Designing a minibinder against a CENP-V/GFA domain-containing protein

The target is a CENP-V/GFA domain-containing protein from Leotiomycetes.

Target sequence: MLPLGKPKTITHTYAPLSPEFFSQVEETSAEERTTYEGGCHCGAITFTVTLKWPFPKYTVNSCNCSVCTHNGYLLAYPMRQDVKLSEGAEEKMGSYRWGNKIADHRFCKNCGNSILVDLCRPDAFGETDPRKDMIAINVRNFKDIDLDEMSYTHFDGRSII

Starting minibinder sequence: NKKQQNKLFKIFIRGDIILARKMAKEVQNADPSDPEYKDLLKYAIKHMDYILRQAEMATDEELKKFKKEIKEELAELKKLAKEFAKELAKANQ

Here is the predicted structure of the unmutated complex.
């Protein structure tokens, strides 16, 4: 009879974003920029995303706020111009806003798959803040990546919302 | 690079302060009888507290200098968060 072991407990410390995370906003050389494909489960929405660096150098954000927890979000933050959605994708996505209603949570209307989070108020942080030019996109939808091999930041979003 | 990380850290803190001031103005202009009033207070307080926590990650000399530059702004947010917390407690009675 094989002995039964206890399941391993994996815990993470959730904190504000470190300064290193913010460096992912800046441009890098074309040699480091990497394009990933993805889409929702039913295939109605597909996309390409170009990131500053390839995984696992690009750090994925794992937020503990309620919406991120319920949806299982794992987030990357490309520039808007580096996200290309399939034709008609905008009309195929629903919207959800809550809390301070600054962010718009987009999902596939057909299969319910969470796609991206966009700012509802582009002037929220002032003109010089690059967040007006960014999108948060759900990395779970990327093709041909291994989520177990990613580098993660564990962001304390619960303390904000 | 560290210089670039620090630049973005400063930009994000300043942007967060801009949003905090807009949220504070929304609270100040809101009707206390509005069913959303408590949420306006709650999320303004949370956002202000987050900025204060984020500023505590300013540990190197360049960022400590920046923290000094925005000292009055941080003190203002701390005072507003305290005032809004009192208002929220009153609204919950």
């Amino acid at each position: 009879m094989l002995p039964l072991g206890k399941p391993k407990t994996i815990t993470h410390t959730y904190a504000p974003l470190s300064p290193e995370f913010f460096s992912q906003v800046e441009e890098t050389s074309a040699e480091e920029r990497t394009t990933y494909e993805g889409g929702c489960h039913c295939g109605a929405i597909t996309f390409t995303v170009t990131l500053k660096w390839p995984f696992p150098k690009y750090t994925v954000n794992s937020c503990n706020c309620s919406v991120c927890t319920h949806n299982g979000y794992l987030l990357a933050y490309p520039m808007r111009q580096d996200v290309k959605l399939s034709e008609g994708a905008e009309e195929k996505m629903g919207s959800y806003r809550w809390g301070n209603k600054i962010a718009d949570h987009r999902f596939c209307k057909n299969c319910g798959n969470s796609i991206l989070v966009d700012l509802c108020r582009p002037d929220a942080f002032g003109e010089t803040d690059p967040r007006k030019d960014m999108i948060a996109i759900n990395v779970r939808n990327f093709k041909d990546i291994d989520l177990d091999e990613m580098s993660y930041t564990h962001f304390d979003g619960r303390s904000i919302i | 690079n560290k210089k670039q990380q620090n630049k973005l850290f400063k930009i994000f803190i300043r942007g967060d302060i801009i949003l905090a001031r807009k949220m504070a103005k929304e609270v100040q202009n809101a009707d206390p009888s509005d069913p959303e009033y408590k949420d306006l207070l709650k999320y303004a307080i949370k956002h202000m507290d987050y900025i204060l926590r984020q500023a505590e990650m300013a540990t190197d000399e360049e960022l400590k200098k920046f923290k000094k530059e925005i000292k009055e702004e941080l003190a203002e947010l701390k005072k507003l968060a305290k005032e809004f917390a009192k208002e929220l407690a009153k609204a919950n009675q």

Every structure and every effect on binding described here is a computational prediction, not a measurement.

The first trial makes the change Lys46Phe in the binder's second helix. Lys46 rests against the target's Ile160 and Ile161 and hydrogen-bonds to the backbone of Arg158 and Ile161. The change is computed to be unfavorable, so the starting design remains the running best. Phenylalanine lies against target residues Gly157, Arg158 and Ser159, but its ring cannot replace those hydrogen bonds, which probably explains the loss.

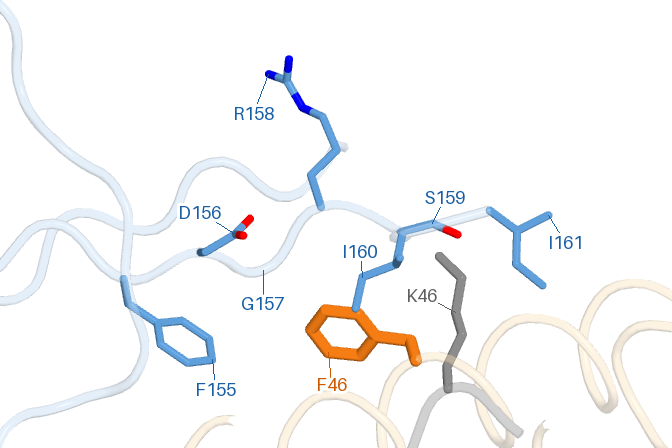
Lys46Phe, with the old side chain in gray, the new one in orange and target residues Phe155 through Ile161 in blue. Here and below, any dashes link polar atoms that lie close in one sampled model; the discussion ignores those that don't recur across predictions.

The next trial pairs Phe12Gly in the first helix with Arg53Trp in the second. Phe12 nestles among the target's Phe22, Pro130 and Arg131, while Arg53 touches target Pro16, forms a salt bridge with Asp156 and hydrogen-bonds to Ser159. The pair ranks far lower. Glycine keeps only a backbone hydrogen bond to Arg131, and tryptophan only the Pro16 contact. Either the missing ring or the lost polar contacts could be responsible.

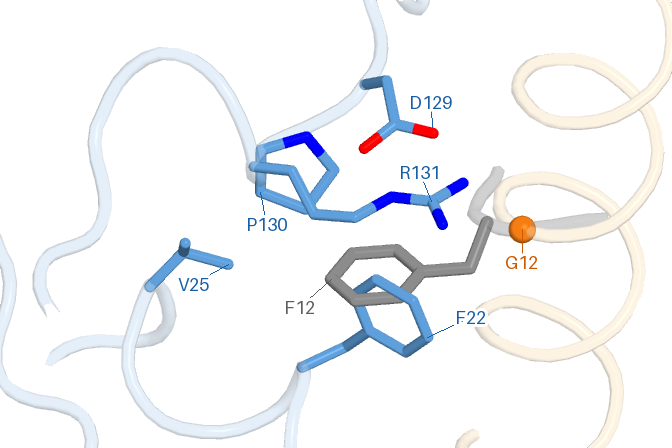
Phe12Gly beside the target's Phe22, Pro130 and Arg131.

Glu26Tyr replaces a glutamate in the binder's first helix that forms a salt bridge with the target's Arg121. Predicted affinity is much lower. Tyrosine finds no lasting partner on the target, which suggests that a negative charge serves this position better than a large neutral ring.

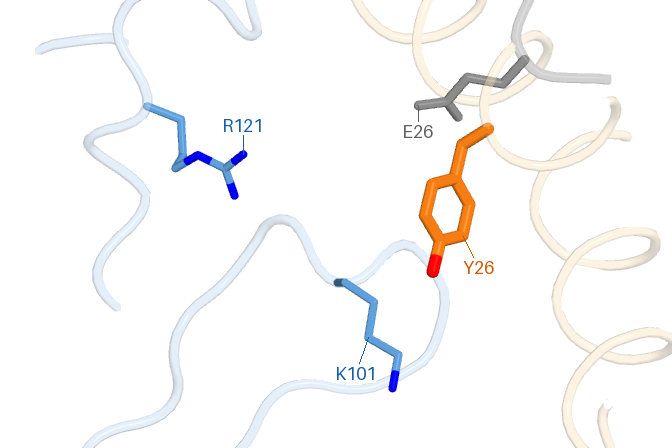
Glu26Tyr with the target's Lys101 and Arg121.

Gly15Asn and Leu19Val come together in the first helix. Gly15 just grazes the target's Ala124, Phe125, Asp129 and Arg131, and Leu19 leans on target Ile102 and Phe125. This design comes out far behind in the prediction. Asparagine meets Asp129, while the shorter valine loses leucine's hydrophobic contacts and only brushes Ala124. Crowding at one position and lost reach at the other are both plausible causes.

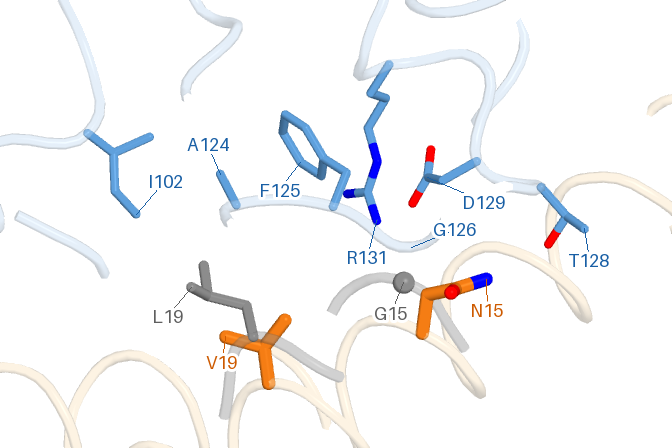
Gly15Asn and Leu19Val among the target's Ile102, Ala124, Phe125 and Asp129.

Glu26Asp removes one carbon from the binder side chain that pairs with the target's Arg121. It ranks higher and becomes the running best, so Asp26 is carried forward. The salt bridge survives, the backbone of binder Leu19 gains a hydrogen bond to that of target Ala124, and binder Phe12 reaches target Asp129, although some other contacts lapse. The shorter acid may let the helix settle more snugly against this target loop.

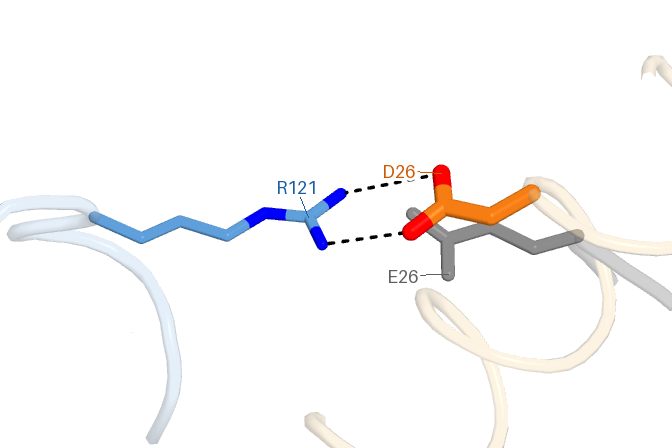
Glu26Asp with the target's Arg121.

The next trial combines Glu36Arg and Arg53Gln in the second helix. In the running best, Glu36 forms a salt bridge with the target's Lys101, and Arg53 hydrogen-bonds to the backbone of target Ser159. The combination ranks far worse and is dropped. Neither new residue holds a steady contact with the target. Swapping an acid for a positive charge near a lysine is a likely cost, though this trial cannot separate the two changes.

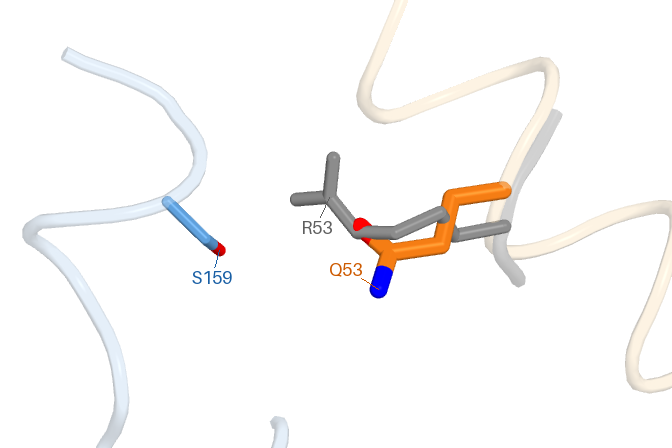
Arg53Gln with the target's Ser159.

Gly15Asp adds an acidic side chain where the binder's first helix skims the target's Ala124, Phe125, Asp129 and Arg131. It is computed to be strongly unfavorable. The aspartate touches Phe125 and hydrogen-bonds to the backbone of target Gly126, but it also sits against the negatively charged Asp129. Binder Ile18 loses its hold on Phe125 and Gly126, and the backbone bond to Ala124 disappears. Charge repulsion and crowding probably outweigh the new contacts, and crowding would also fit the earlier asparagine result.

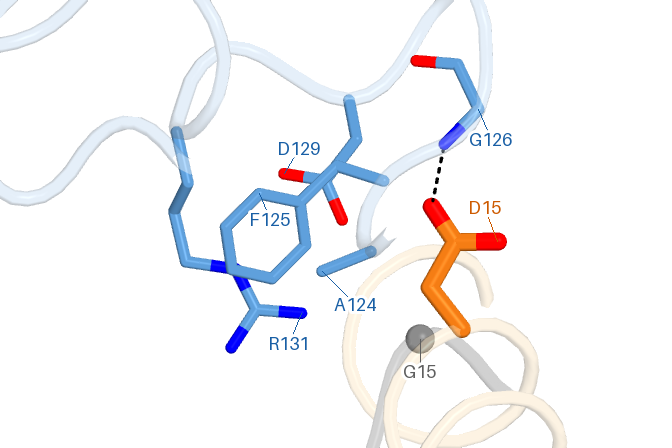
Gly15Asp beside the target's Ala124, Phe125, Gly126 and Asp129.

Arg53His changes only the binder arginine that bonds to the backbone of the target's Ser159. Predicted affinity is about the same, and the running best keeps its arginine. Histidine makes no persistent target contact, so that hydrogen bond looks dispensable. This points toward Phe12Gly and Glu36Arg as the costly halves of the earlier pairs, although neither is tested alone.

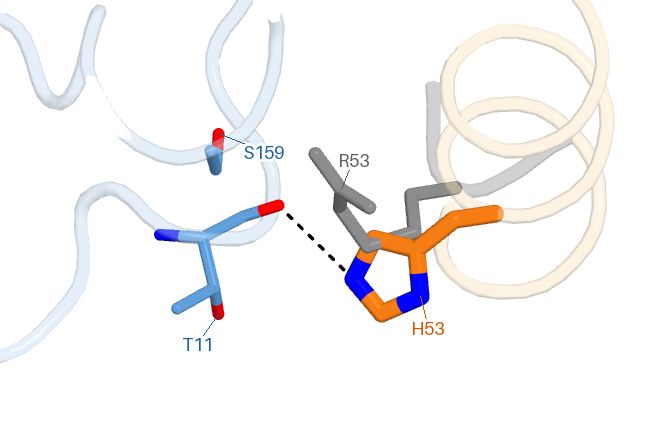
Arg53His with the target's Thr11 and Ser159.

Phe12His puts a smaller, more polar ring in place of the binder phenylalanine, which now contacts the target's Pro19, Phe22, Asp129, Pro130 and Arg131. The design ranks lower. Histidine keeps the backbone hydrogen bond to Arg131 and most of these neighbors, but loses Asp129. A patch lined by prolines and a phenylalanine probably suits the original, more hydrophobic ring.

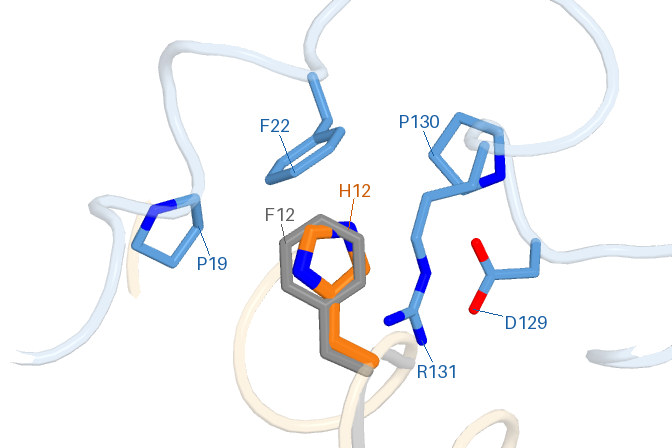
Phe12His among the target's Pro19, Phe22, Asp129, Pro130 and Arg131.

Leu8Met alters a residue early in the first helix that touches the target's Pro19. It comes out about level in the prediction and is not kept. Methionine reaches target Val25 and Pro130 instead, apparently trading one hydrophobic contact for others of similar worth.

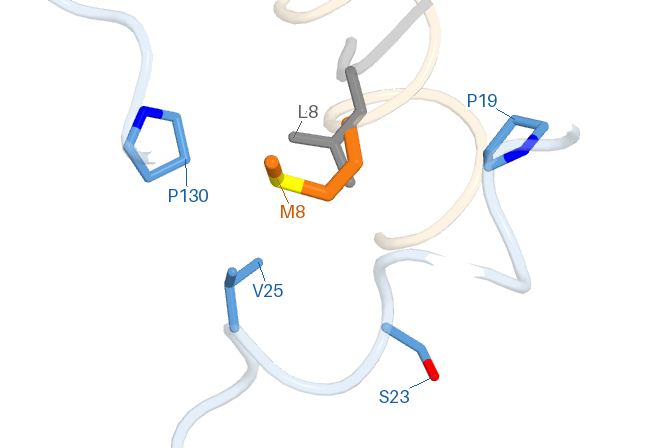
Leu8Met with the target's Pro19, Val25 and Pro130.

Lys22Tyr replaces a first-helix lysine that lies along the target's Arg121, Asp123 and Ala124 and forms a salt bridge with Asp123. Predicted affinity is lower. Tyrosine hydrogen-bonds to Asp123 and still touches Ala124, but gives up both the charge pairing and the Arg121 contact. A rigid ring may follow this loop less well than a long, flexible chain.

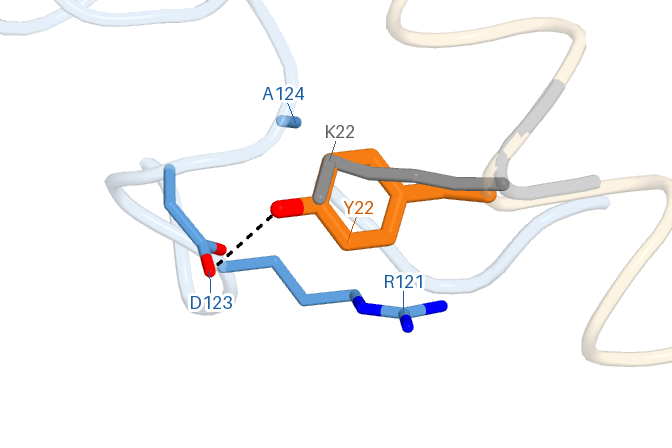
Lys22Tyr beside the target's Arg121, Asp123 and Ala124.

Phe12Trp enlarges the binder ring that sits among the target's Pro19, Phe22, Asp129, Pro130 and Arg131. The change is computed to be unfavorable. Tryptophan holds on to Phe22 and Arg131 but loses both prolines and Asp129. Together with the histidine result, this suggests that being aromatic is not enough, and that phenylalanine's size and shape suit the patch.

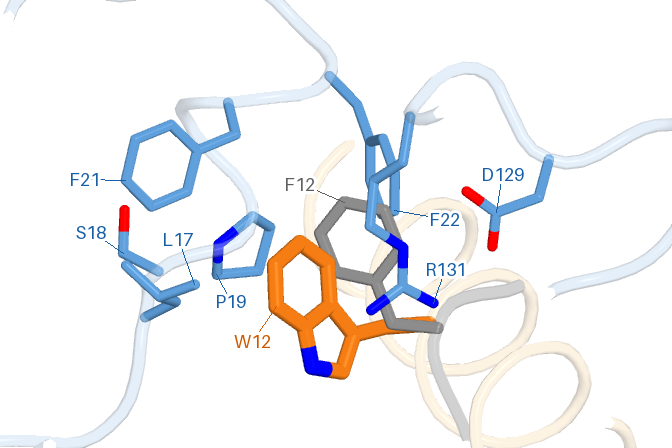
Phe12Trp with the target's Pro19, Phe22, Asp129 and Arg131.

Ile11Glu puts an acid in place of a first-helix isoleucine that rests on the target's Asp129. The design ranks worse. Glutamate only skims Asp129 and Pro130, and binder Leu19 loses its backbone bond to target Ala124. A negative side chain is probably a less comfortable neighbor for Asp129 than a neutral one.

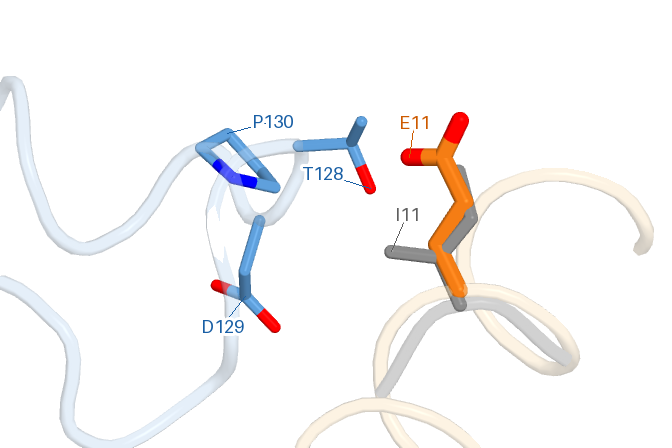
Ile11Glu beside the target's Thr128, Asp129 and Pro130.

Another trial joins Lys22Ala in the first helix with His47Lys in the second. Lys22 runs along the target's Arg121 and Ala124 and pairs with Asp123, while His47 only brushes target Ile160. The design ranks far lower. Alanine hardly reaches Arg121 and Asp123, and the new Lys47 stays as marginal as the histidine was. The contacts point to the shortened side chain at position 22, but a cost from His47Lys cannot be excluded.

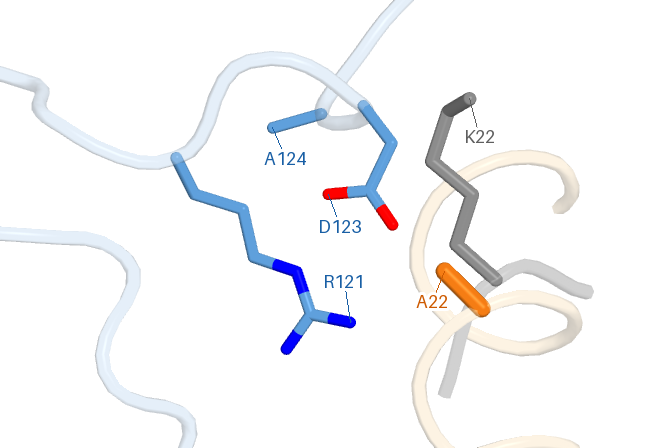
Lys22Ala with the target's Arg121, Asp123 and Ala124.

Phe12Arg and Gly15His change two binder positions about a helical turn apart. Phe12 fills the patch around the target's Phe22, Pro130 and Arg131, and Gly15 passes close to target Phe125 and Asp129. The pair comes out far behind in the prediction. The binder can no longer be placed reliably on the target, so there are no new contacts to interpret. Added bulk at position 15 is a plausible cause, given the earlier results there, but the arginine may contribute too.

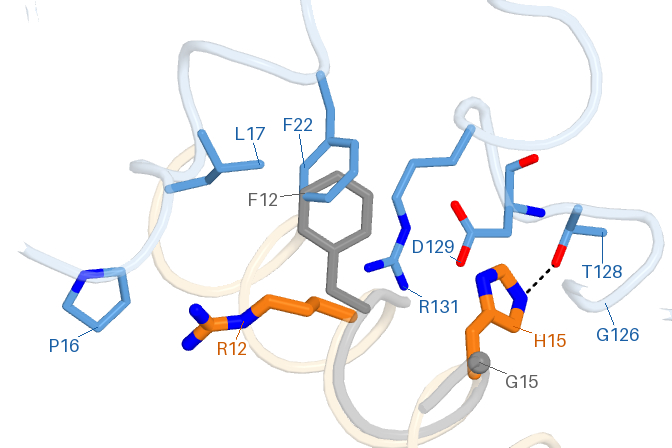
Phe12Arg and Gly15His with the target's Phe22, Gly126, Asp129 and Arg131.

Next, Phe12Lys is combined with Leu19Tyr. Binder Phe12 occupies its patch beside the target's Phe22 and Arg131, and binder Leu19 lies against target Ile102, Ala124 and Phe125. Predicted affinity is about unchanged, and neither change is kept. Lysine touches target Leu17 and Phe22 and retains the backbone bond to Arg131, but brings its positive charge near that arginine. Tyrosine keeps leucine's neighbors, reaches target Arg121 and hydrogen-bonds to the backbone of target Asn100, though the backbone bond to Ala124 goes. A gain at position 19 may offset a loss at position 12, but the trial does not separate them.

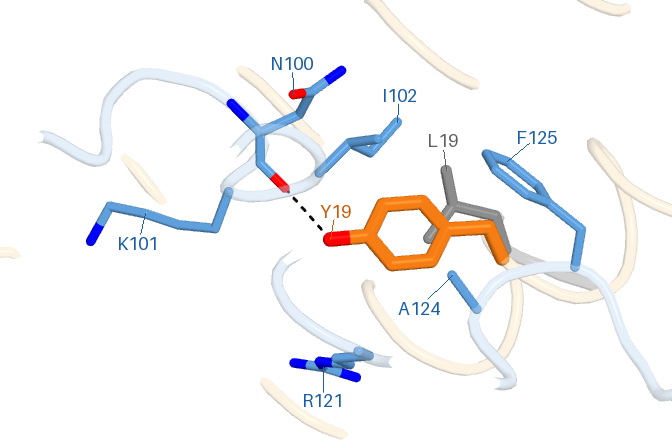
Leu19Tyr among the target's Asn100, Ile102, Arg121, Ala124 and Phe125.

Ile17Leu alters a first-helix residue that has no lasting contact with the target. The design ranks about the same, and isoleucine stays. Leucine does not engage the target either, which fits a conservative swap outside the interface having little effect.

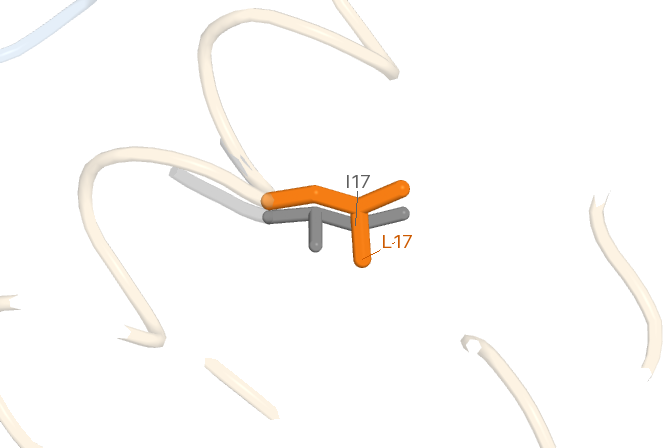
Ile17Leu, with no target residue close enough to be drawn.

Lys22Met and Met23Leu change adjacent residues in the first helix. Lys22 contacts the target's Arg121 and Ala124 and forms its salt bridge with Asp123, while Met23 just grazes target Asn100. The pair comes out ahead in the prediction, and both changes enter the running best. Methionine gives up Asp123 but still lies along Arg121 and Ala124, and leucine settles against Asn100. The salt bridge is therefore not essential in this combination. A long, flexible chain that reaches Arg121 may matter more, which would fit the tyrosine and alanine results, but the gain cannot be assigned to either change alone.

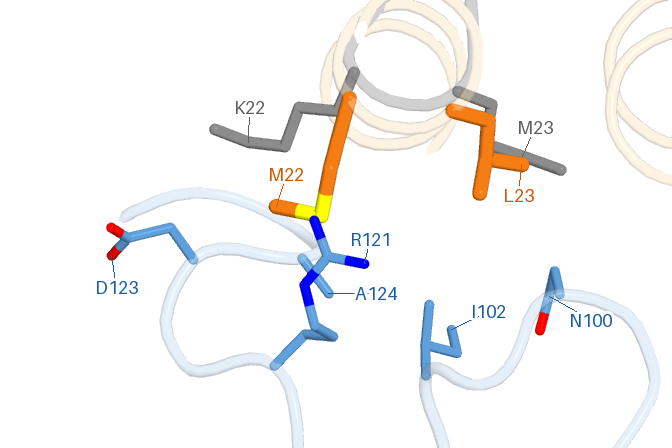
Lys22Met and Met23Leu with the target's Asn100, Arg121, Asp123 and Ala124.

The best design overall carries Glu26Asp, Lys22Met and Met23Leu. It ranks far higher than the starting design, and its interface is predicted with confidence.

Final minibinder sequence: NKKQQNKLFKIFIRGDIILARMLAKDVQNADPSDPEYKDLLKYAIKHMDYILRQAEMATDEELKKFKKEIKEELAELKKLAKEFAKELAKANQ

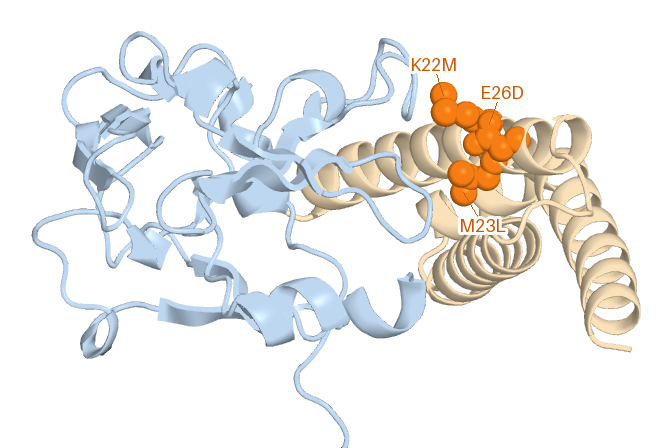
The whole final complex, with the target in pale blue, the binder in pale orange and the changed side chains Met22, Leu23 and Asp26 as orange spheres.

The predictions favor a binder whose first helix lies close against the target's stretch from Arg121 to Arg131. Binder Phe12 fills the patch formed by target Phe22, Pro130 and Arg131, and ranks better there than histidine or tryptophan. Position 15 appears to need the tiny glycine, since every design with a larger residue there ranks far lower. Position 19 seems to want a hydrophobic side chain long enough to reach target Ile102 and Phe125. Position 22 does best with a long, flexible chain, and the top-ranked version is methionine alongside Leu23.

The predictions also favor acids facing the target's positive charges: binder Asp26, in preference to glutamate, opposite Arg121, and probably binder Glu36 opposite Lys101. In the second helix, Lys46 supplies hydrogen bonds to the backbone at the end of the target chain. Binder positions 8, 17 and 53 each tolerate the single change tried. The changes to avoid are an acid at binder position 11 or 15, beside the target's Asp129, and an aromatic ring at binder position 22, 26 or 46.